Researcher: The target is 6-carboxy-5,6,7,8-tetrahydropterin synthase from Bacteroidota.

Target sequence: MASRIKISLKNEMTAYFAFFQITVLTSLSMLSVTKIFRFEMAHALNGYQGPCRFIHGHSYELHVSICPVHTSHEYIPAPGILYDFKELKKLVQETVISRLDHHLVLSAEYMEKEKPQQTEENLFIMDAEPSAENLLLWIRHNLLIILPASIKLHALRLYETKDSYAEWRSE

Starting nanobody: QVQLVESGGGLVQAGDSLRLSCAASGRISFREPMGWFRQAPGKERERVASIFPSGDRTDYADSVKGRFTISRDNAKRTLYLQMNTLKPEDTAVYYCAAMSMSALLYWGQGTQVTVSS

Predicted complex (target, then binder):
């Protein structure tokens, strides 16, 4: 799903005020909370021109952002939280992190073509290349199934290095 | 190929029960969560229930809590939704959702549930 267009530029206040106010207020009124996860994973990318086609590892950082299903400007009732971070931790750990952390992730095509010696108990074979983009899609699809109906997945960001990340955002 | 096939829908009266089944074939992964979604006419698809791979943890939409029960049988590669005390508001096409081994999210073709008053 395409992400919502945000006003990222400092717009002059000479724009039509009603339209500008509606857009800005909608953007500024969205409450979200983020839990950050870190994991170590090795992978290789079949078909890549360069070093990434060989097995190598990264220290990944995953940001999981959630928001309310229904927008409200009122205080959140007791205990005042959108969702318990301990519960979010459990959901993401059990469905995502446990499958990736300390795993070697390779595509089925890579396994067929390169026929690496399988020595890892923690091998995860995907039918797609395990790029940051495809891992993020896998993570998104898992969370869309498992997250409670009371909250909505707002955004995901997966850093493969400190300087680069893949991102998905809801509208 | 990857297929999810829902069955068990039908036309029933309010207060009746139905049990939906979702048979998975091909490269559907039973190591990820699975869920039931529904879409009523003119509405967006909504998540009805979800279940962890172990079966130990489930979650339900508020509108169905206490009436619907999700379960899975990993040996039979089947997901279930027991729907009790059906209401006209439960009228929708019900979809099973699961991930393939390729990490793609799939829905079946859906099964129609119609609850008359």
């Amino acid at each position: 799903m395409a992400s919502r267009i945000k006003i990222s530029l400092k717009n002059e206040m000479t724009a039509y005020f009603a339209f500008f106010q509606i857009t800005v207020l909608t953007s500024l009124s969205m409450l979200s909370v983020t839990k950050i996860f870190r994991f170590e994973m090795a992978h290789a990318l079949n078909g890549y021109q360069g070093p990434c086609r060989f097995i190598h590892g990264h220290s990944y950082e995953l940001h999981v952002s959630i928001c309310p299903v229904h927008t409200s400007h009122e205080y959140i009732p007791a205990p005042g939280i959108l969702y318990d971070f301990k519960e979010l931790k459990k959901l993401v750990q059990e469905t995502v992190i446990s499958r990736l952390d300390h795993h070697l992730v390779l595509s089925a095509e890579y396994m067929e073509k390169e026929k690496p010696q399988q020595t890892e108990e923690n091998l995860f074979i995907m039918d797609a290349e395990p790029s940051a983009e495809n891992l993020l899609l896998w993570i998104r699809h898992n969370l869309l199934i498992i997250l409670p109906a009371s909250i909505k997945l707002h955004a995901l960001r997966l850093y493969e290095t400190k300087d680069s990340y893949a991102e998905w955002r809801s509208e | 190929q990857v297929q999810l096939v829902e069955s068990g829908g039908g036309l029933v009266q309010a207060g009746d029960s139905l049990r939906l089944s979702c048979a998975a074939s091909g490269r559907i992964s039973f190591r990820e969560p699975m869920g039931w979604f529904r879409q009523a006419p003119g509405k967006e698809r909504e998540r009805v229930a979800s279940i962890f791979p172990s079966g130990d943890r489930t979650d339900y939409a508020d509108s169905v809590k206490g009436r619907f029960t999700i379960s899975r049988d990993n040996a039979k590669r089947t997901l279930y939704l027991q729907m009790n005390t059906l209401k006209p508001e439960d009228t929708a096409v019900y979809y099973c959702a699961a991930m393939s081994m390729s990490a793609l999210l799939y829905w079946g073709q859906g099964t129609q549930v119609t609850v008359s008053s």

Modeller: The structures here are computed, so every effect on binding is a prediction rather than a measurement.

Researcher: Numbering each chain sequentially, what does R31→W in the binder's CDR1 do?

Modeller: It is predicted to be harmful. Binder R31 makes a backbone hydrogen bond to target R99, despite their like charges. Tryptophan removes a positive charge, but the mutant has no reliable binding pose, perhaps because the ring is too bulky here.

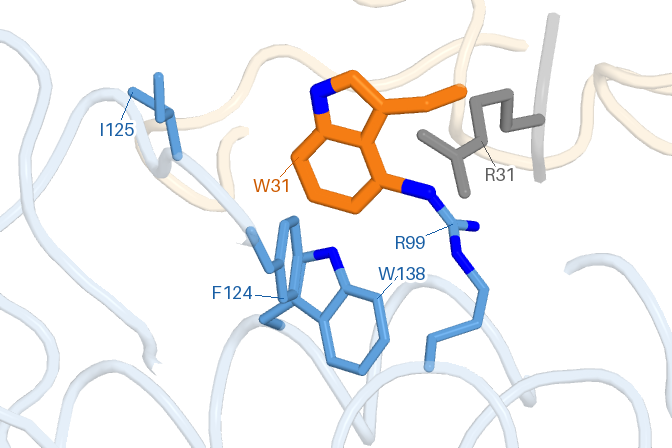
R31→W near target R99, F124, I125 and W138, with the old side chain gray, the new one orange and target residues blue. Here and below, any dashes link polar atoms that lie close in one sampled model; the text counts only contacts that most of the models share.

Researcher: What about P33→E in the same loop?

Modeller: That is predicted to be very harmful. The proline rests against target T95, N142, I145 and I146, and with glutamate the binder cannot be placed with confidence. Burying a charge beside two isoleucines is probably costly, and the loop may also miss proline's rigidity.

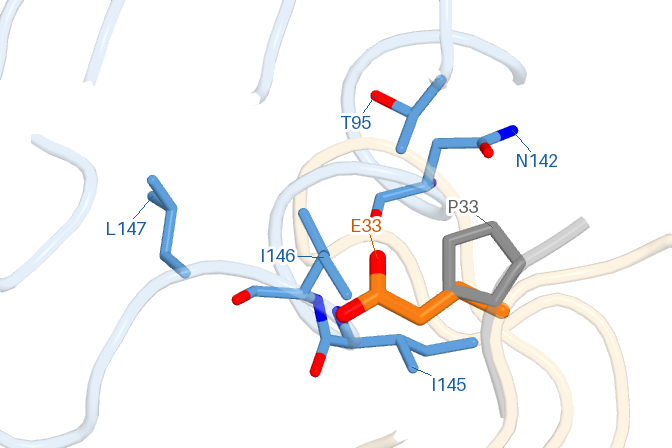
P33→E laid onto the parent's pose, with target T95, N142, I145 and I146.

Researcher: And L105→Y in CDR3?

Modeller: The prediction is that it is harmful. Leucine lies against target H141 and I145, whereas the tyrosine mutant's pose is uncertain. The larger ring may not fit that space.

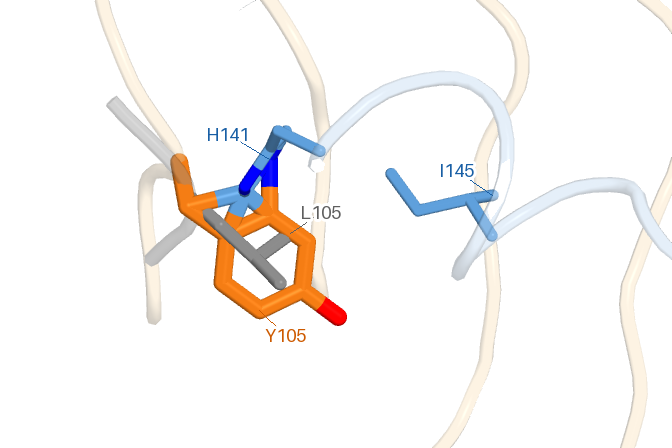
L105→Y beside target H141 and I145.

Researcher: How does its neighbor fare, with L104→N?

Modeller: This mutation is predicted to be helpful, and it enters the parent sequence. Both side chains only graze target H141, so the contacts do not explain the gain. A polar residue may simply suit a position with so little to pack against.

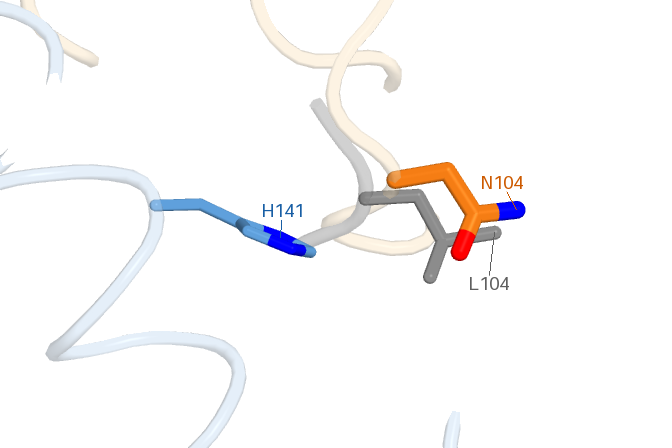
L104→N beside target H141.

Researcher: Back in CDR1, what does R31→S do?

Modeller: It is predicted to be harmless, with no gain, so the parent sequence keeps R31. The backbone hydrogen bond to target R99 gives way to a faint contact. Arginine thus seems dispensable, which suggests that tryptophan's trouble comes from its own ring.

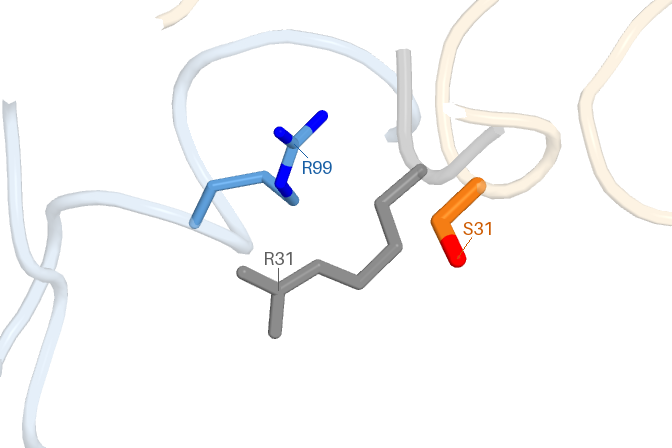
R31→S beside target R99.

Researcher: What about M101→L in CDR3?

Modeller: Harmless in the prediction, though it is not carried forward. Methionine only brushes target D127, and leucine makes no consistent contact, so there appears to be little to lose.

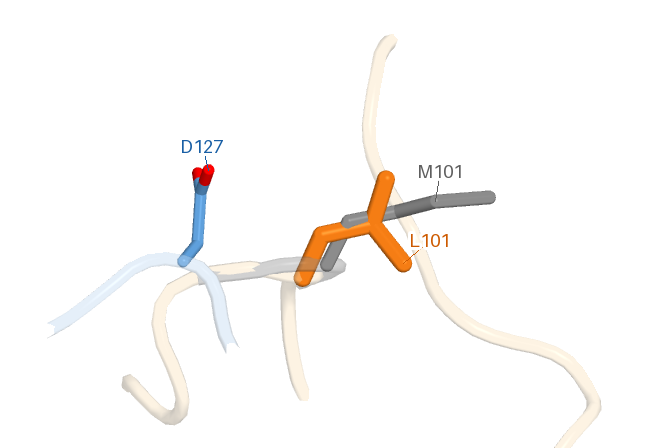
M101→L near target D127.

Researcher: And M99→I in that loop of the binder?

Modeller: It too is predicted to be harmless, and the parent sequence stays as it is. Both residues pack against target H141 and N142, but isoleucine exchanges target W138 for I145. Binder R31 also gains packing against target R99. Trading one hydrophobic partner for another may roughly balance out.

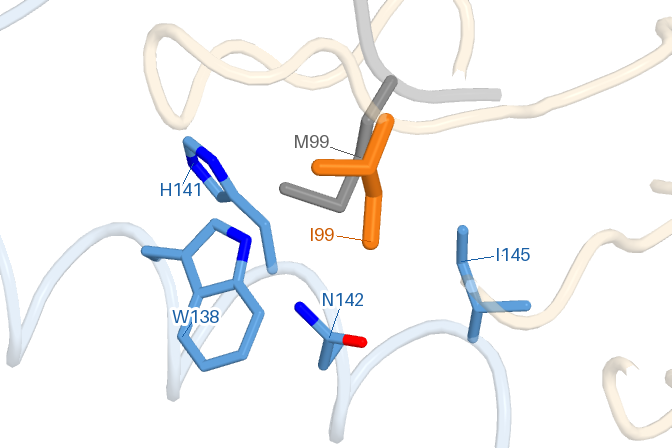
M99→I among target W138, H141, N142 and I145.

Researcher: What happens with D59→I in CDR2?

Modeller: The mutation is predicted to be harmless and is not kept. Aspartate skims target P148, while isoleucine settles against target L91. Binder M99 meanwhile moves from target W138 to I145. An added hydrophobic contact does not necessarily improve a design.

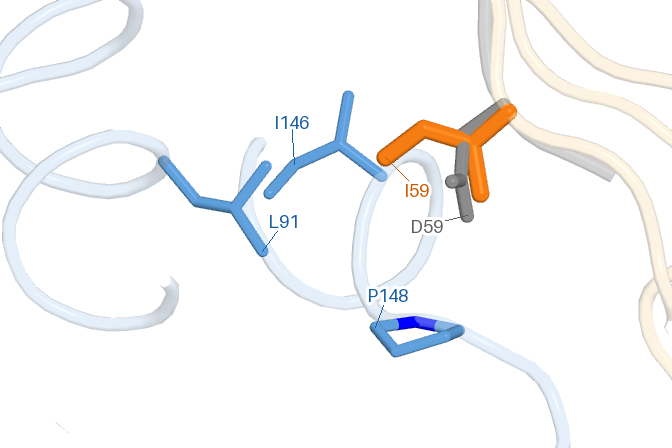
D59→I with target L91, I146 and P148.

Researcher: What about A103→V in CDR3?

Modeller: That is predicted to be very helpful, and V103 joins N104 in the parent sequence. Alanine packs against target W138 and makes a backbone hydrogen bond to H141. Valine keeps both and also reaches target M126 and A128. Its two extra methyl groups probably fill a hydrophobic space that alanine leaves open.

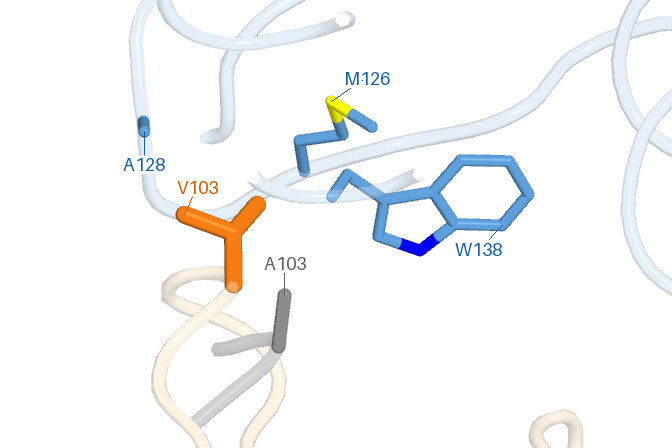
A103→V with target M126, A128 and W138.

Researcher: How about A97→F, at the start of CDR3?

Modeller: It is predicted to be very harmful. Alanine only just reaches target I145, and the phenylalanine mutant has no dependable pose. The gap is probably too small for an aromatic ring.

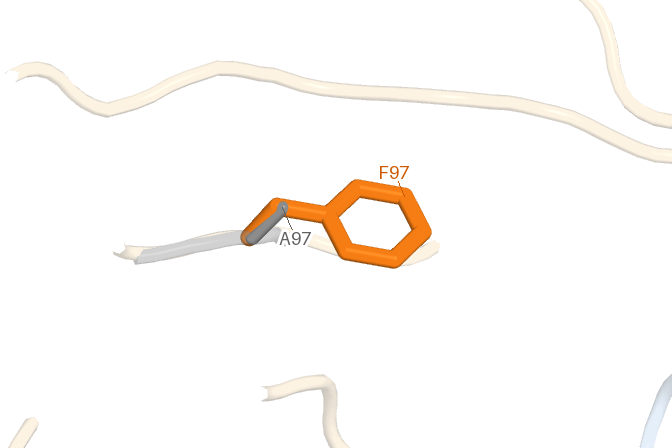
A97→F laid onto the parent's pose, with no target residue close enough to draw.

Researcher: And A97→L?

Modeller: Harmful, according to the prediction, though less so than phenylalanine. Leucine turns alanine's marginal contact with target I145 into real packing, but binder S50 loses its own contact with that residue. Leucine may fill the gap at its neighbor's expense.

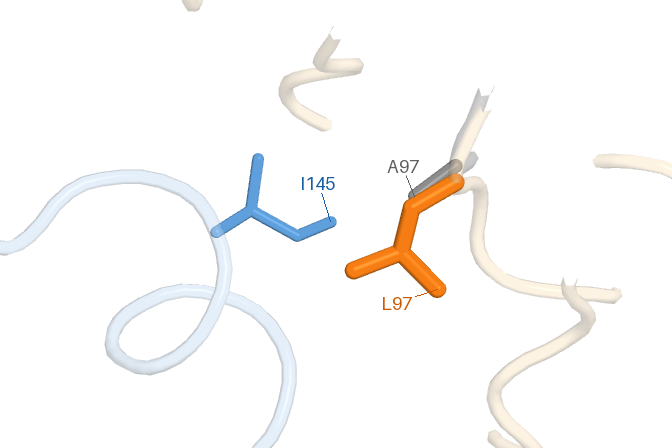
A97→L beside target I145.

Researcher: What if E32→Y and G35→M in CDR1 come together with L105→I?

Modeller: The combination is predicted to be very harmful. Binder E32 forms a salt bridge with target R99, and both hydrogen-bonds to and packs against target W138. Tyrosine merely leans on R99. Methionine packs against target I145 and I146, where glycine scarcely reaches I145, and binder I105 keeps leucine's partners.

The pose shifts, bringing binder F37, R47 and M99 into contact with target I145. However, binder R31 loses its hydrogen bond to target R99, and P33 leaves target N142. The lost polar contacts may outweigh the new packing, but no single mutation can be blamed.

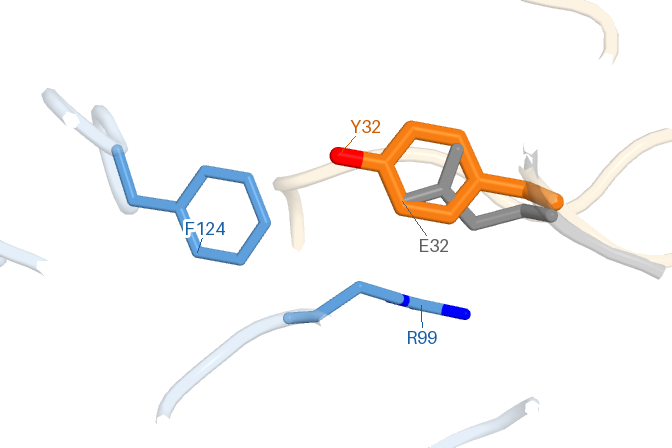
E32→Y near target R99 and F124, with the old binder laid onto the new pose.

Researcher: What about E32→D, A97→V and M99→I together?

Modeller: They are predicted to be helpful, and all three enter the parent sequence. Aspartate preserves glutamate's interactions with target R99 and W138. Valine packs against target I145, which alanine only grazes, and binder I99 again swaps target W138 for I145. Elsewhere, binder R27 gains packing against target D127, and binder R57 nears the like charge of target K90. Binder S50 and F52 lose target I146 and E94, respectively.

Compact branched residues may fit well around target I145, but the credit belongs to the set, and M99→I alone makes no difference in an earlier parent.

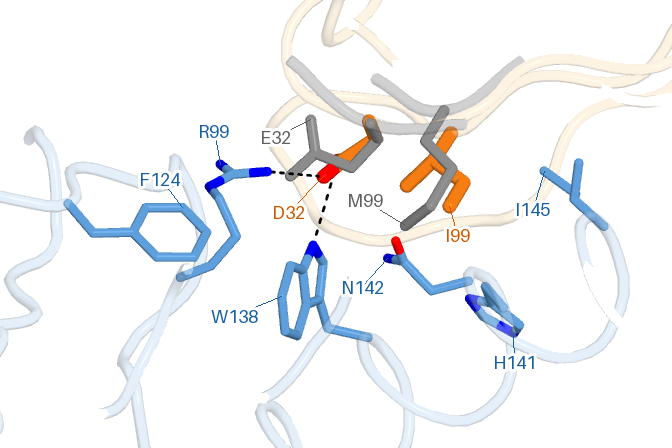
M99→I and E32→D with target R99, W138, H141, N142 and I145.

Researcher: How does F52→V in CDR2 fare alongside I99→M and N104→S?

Modeller: Together they are predicted to be very harmful. Phenylalanine covers target L91, T95 and I146, while valine hardly reaches T95. Binder M99 returns from target I145 to W138, and serine, like asparagine, only brushes target H141. Binder R27, D32 and V103 also lose packing against target D127, W138 and M126, respectively. Losing the aromatic cover is a plausible cause, though this mutant does not isolate it.

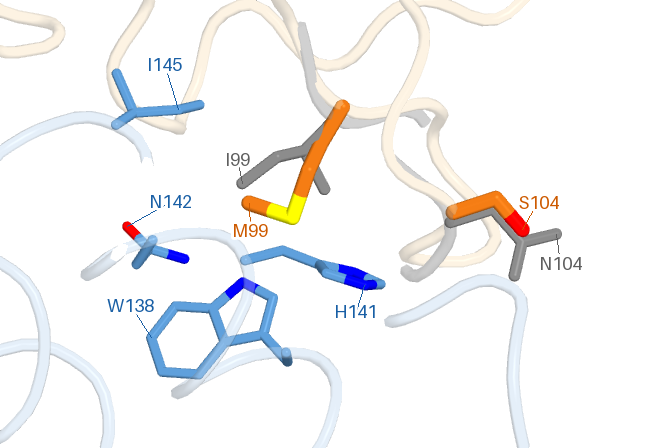
I99→M and N104→S with target W138, H141, N142 and I145.

Researcher: And I99→S on its own?

Modeller: The prediction is that it is very harmful. Serine stays against target N142 and adds a hydrogen bond there, but gives up isoleucine's contacts with H141 and I145. Binder D32 also loses its hold on target W138, although CDR2 gains some contacts. A small polar residue apparently cannot replace the hydrophobic bulk of isoleucine or methionine.

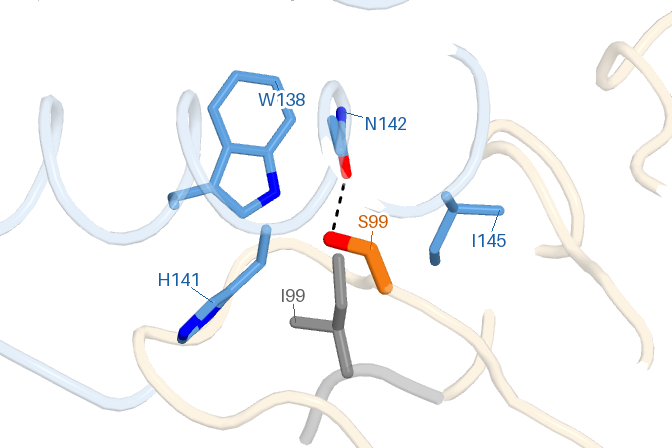
I99→S among target W138, H141, N142 and I145.

Researcher: What about combining D32→N with S102→H and L105→N in CDR3?

Modeller: This set is predicted to be very harmful. Binder N32 hydrogen-bonds to target R99 but lacks aspartate's salt bridge and its contacts with target W138. Binder N105 only skims target H141 and I145, where leucine packs. Histidine does turn serine's faint contact with target D127 into packing and a hydrogen bond, but binder R31 and M101 lose backbone hydrogen bonds to the target. The missing charge and lost hydrophobic packing could both contribute.

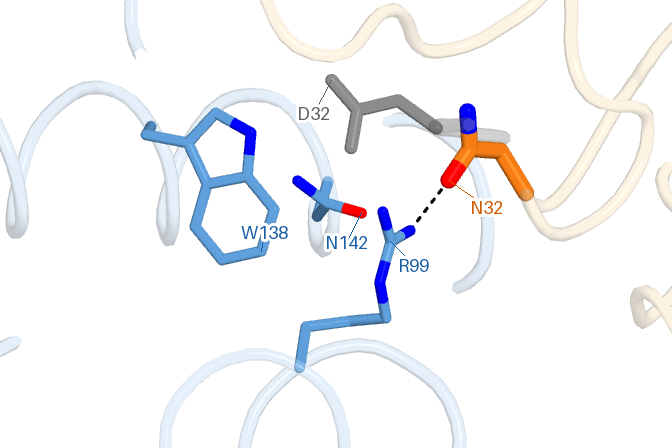
D32→N with target R99, W138 and N142.

Researcher: What does V103→K do?

Modeller: It is predicted to be very harmful. Lysine keeps valine's contacts with target M126, W138 and H141, and even reaches F124, but it brings a positive charge close to target R99. Binder M101 also loses its backbone hydrogen bond with target D127. Repulsion, plus the cost of a charge in hydrophobic surroundings, probably outweighs the extra contact.

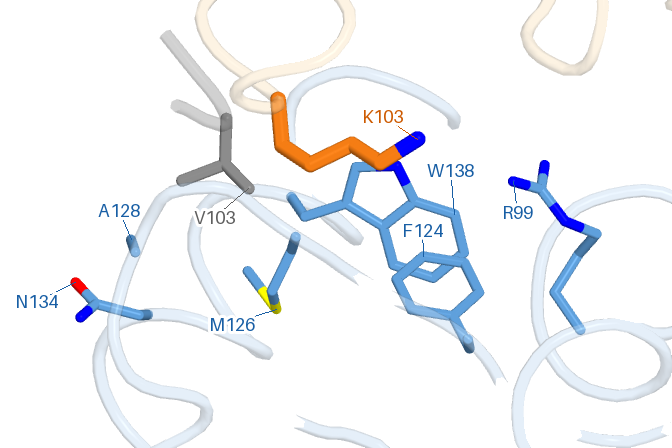
V103→K with target R99, F124, M126 and W138.

Researcher: And S50→Y in CDR2?

Modeller: Very harmful, by the prediction. Serine sits against target I145, and the tyrosine mutant yields no trustworthy pose. There is probably no room for so large a side chain.

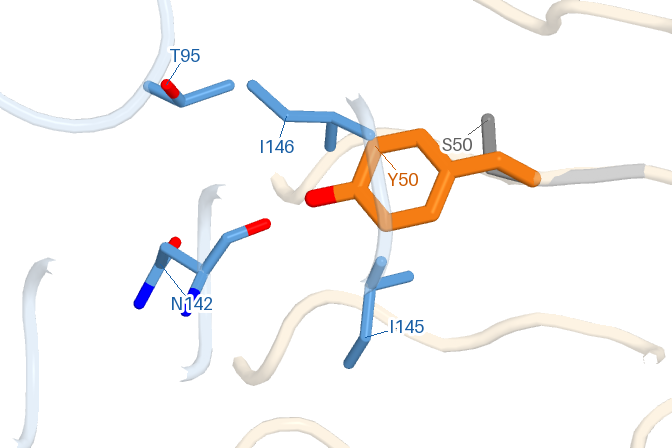
S50→Y laid onto the parent's pose, with target T95, N142, I145 and I146.

Researcher: Which design is best overall?

Modeller: The one carrying E32→D, A97→V, M99→I, A103→V and L104→N. Relative to the starting nanobody, these mutations together are predicted to be very helpful, and the interface is modeled with confidence.

Its sequence is: QVQLVESGGGLVQAGDSLRLSCAASGRISFRDPMGWFRQAPGKERERVASIFPSGDRTDYADSVKGRFTISRDNAKRTLYLQMNTLKPEDTAVYYCVAISMSVNLYWGQGTQVTVSS

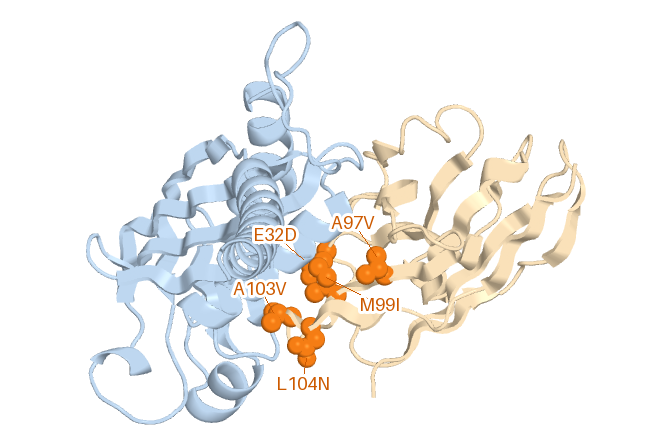
The whole final complex, with the target pale blue, the binder pale orange and side chains that differ from the start as orange spheres.

Researcher: What does this target want from a binder?

Modeller: The predictions favor closely fitted hydrophobic packing along the target helix bearing W138, H141, N142, I145 and I146. Target I145 is central, surrounded by binder P33, F37, S50, V97, I99 and L105. On the binder, that means proline at 33, small residues at 50 and 97, isoleucine or methionine at 99, and leucine at 105. Valine at 103, against target M126 and W138, gives the clearest single gain. Binder F52 is probably worth keeping for its coverage of target L91, T95 and I146.

Around that core, the favored designs keep an acidic residue at binder position 32 to pair with target R99 and W138, although it is only ever varied alongside other mutations. Asparagine is preferred to leucine at binder position 104, while 31, 59 and 101 tolerate some change.

The predictions argue against aromatic rings at binder positions 31, 50, 97 and 105, and against even leucine at 97. They also disfavor glutamate at 33, serine at 99 and lysine at 103. An extra contact seems to help only when the side chain fits and its charge suits the surroundings.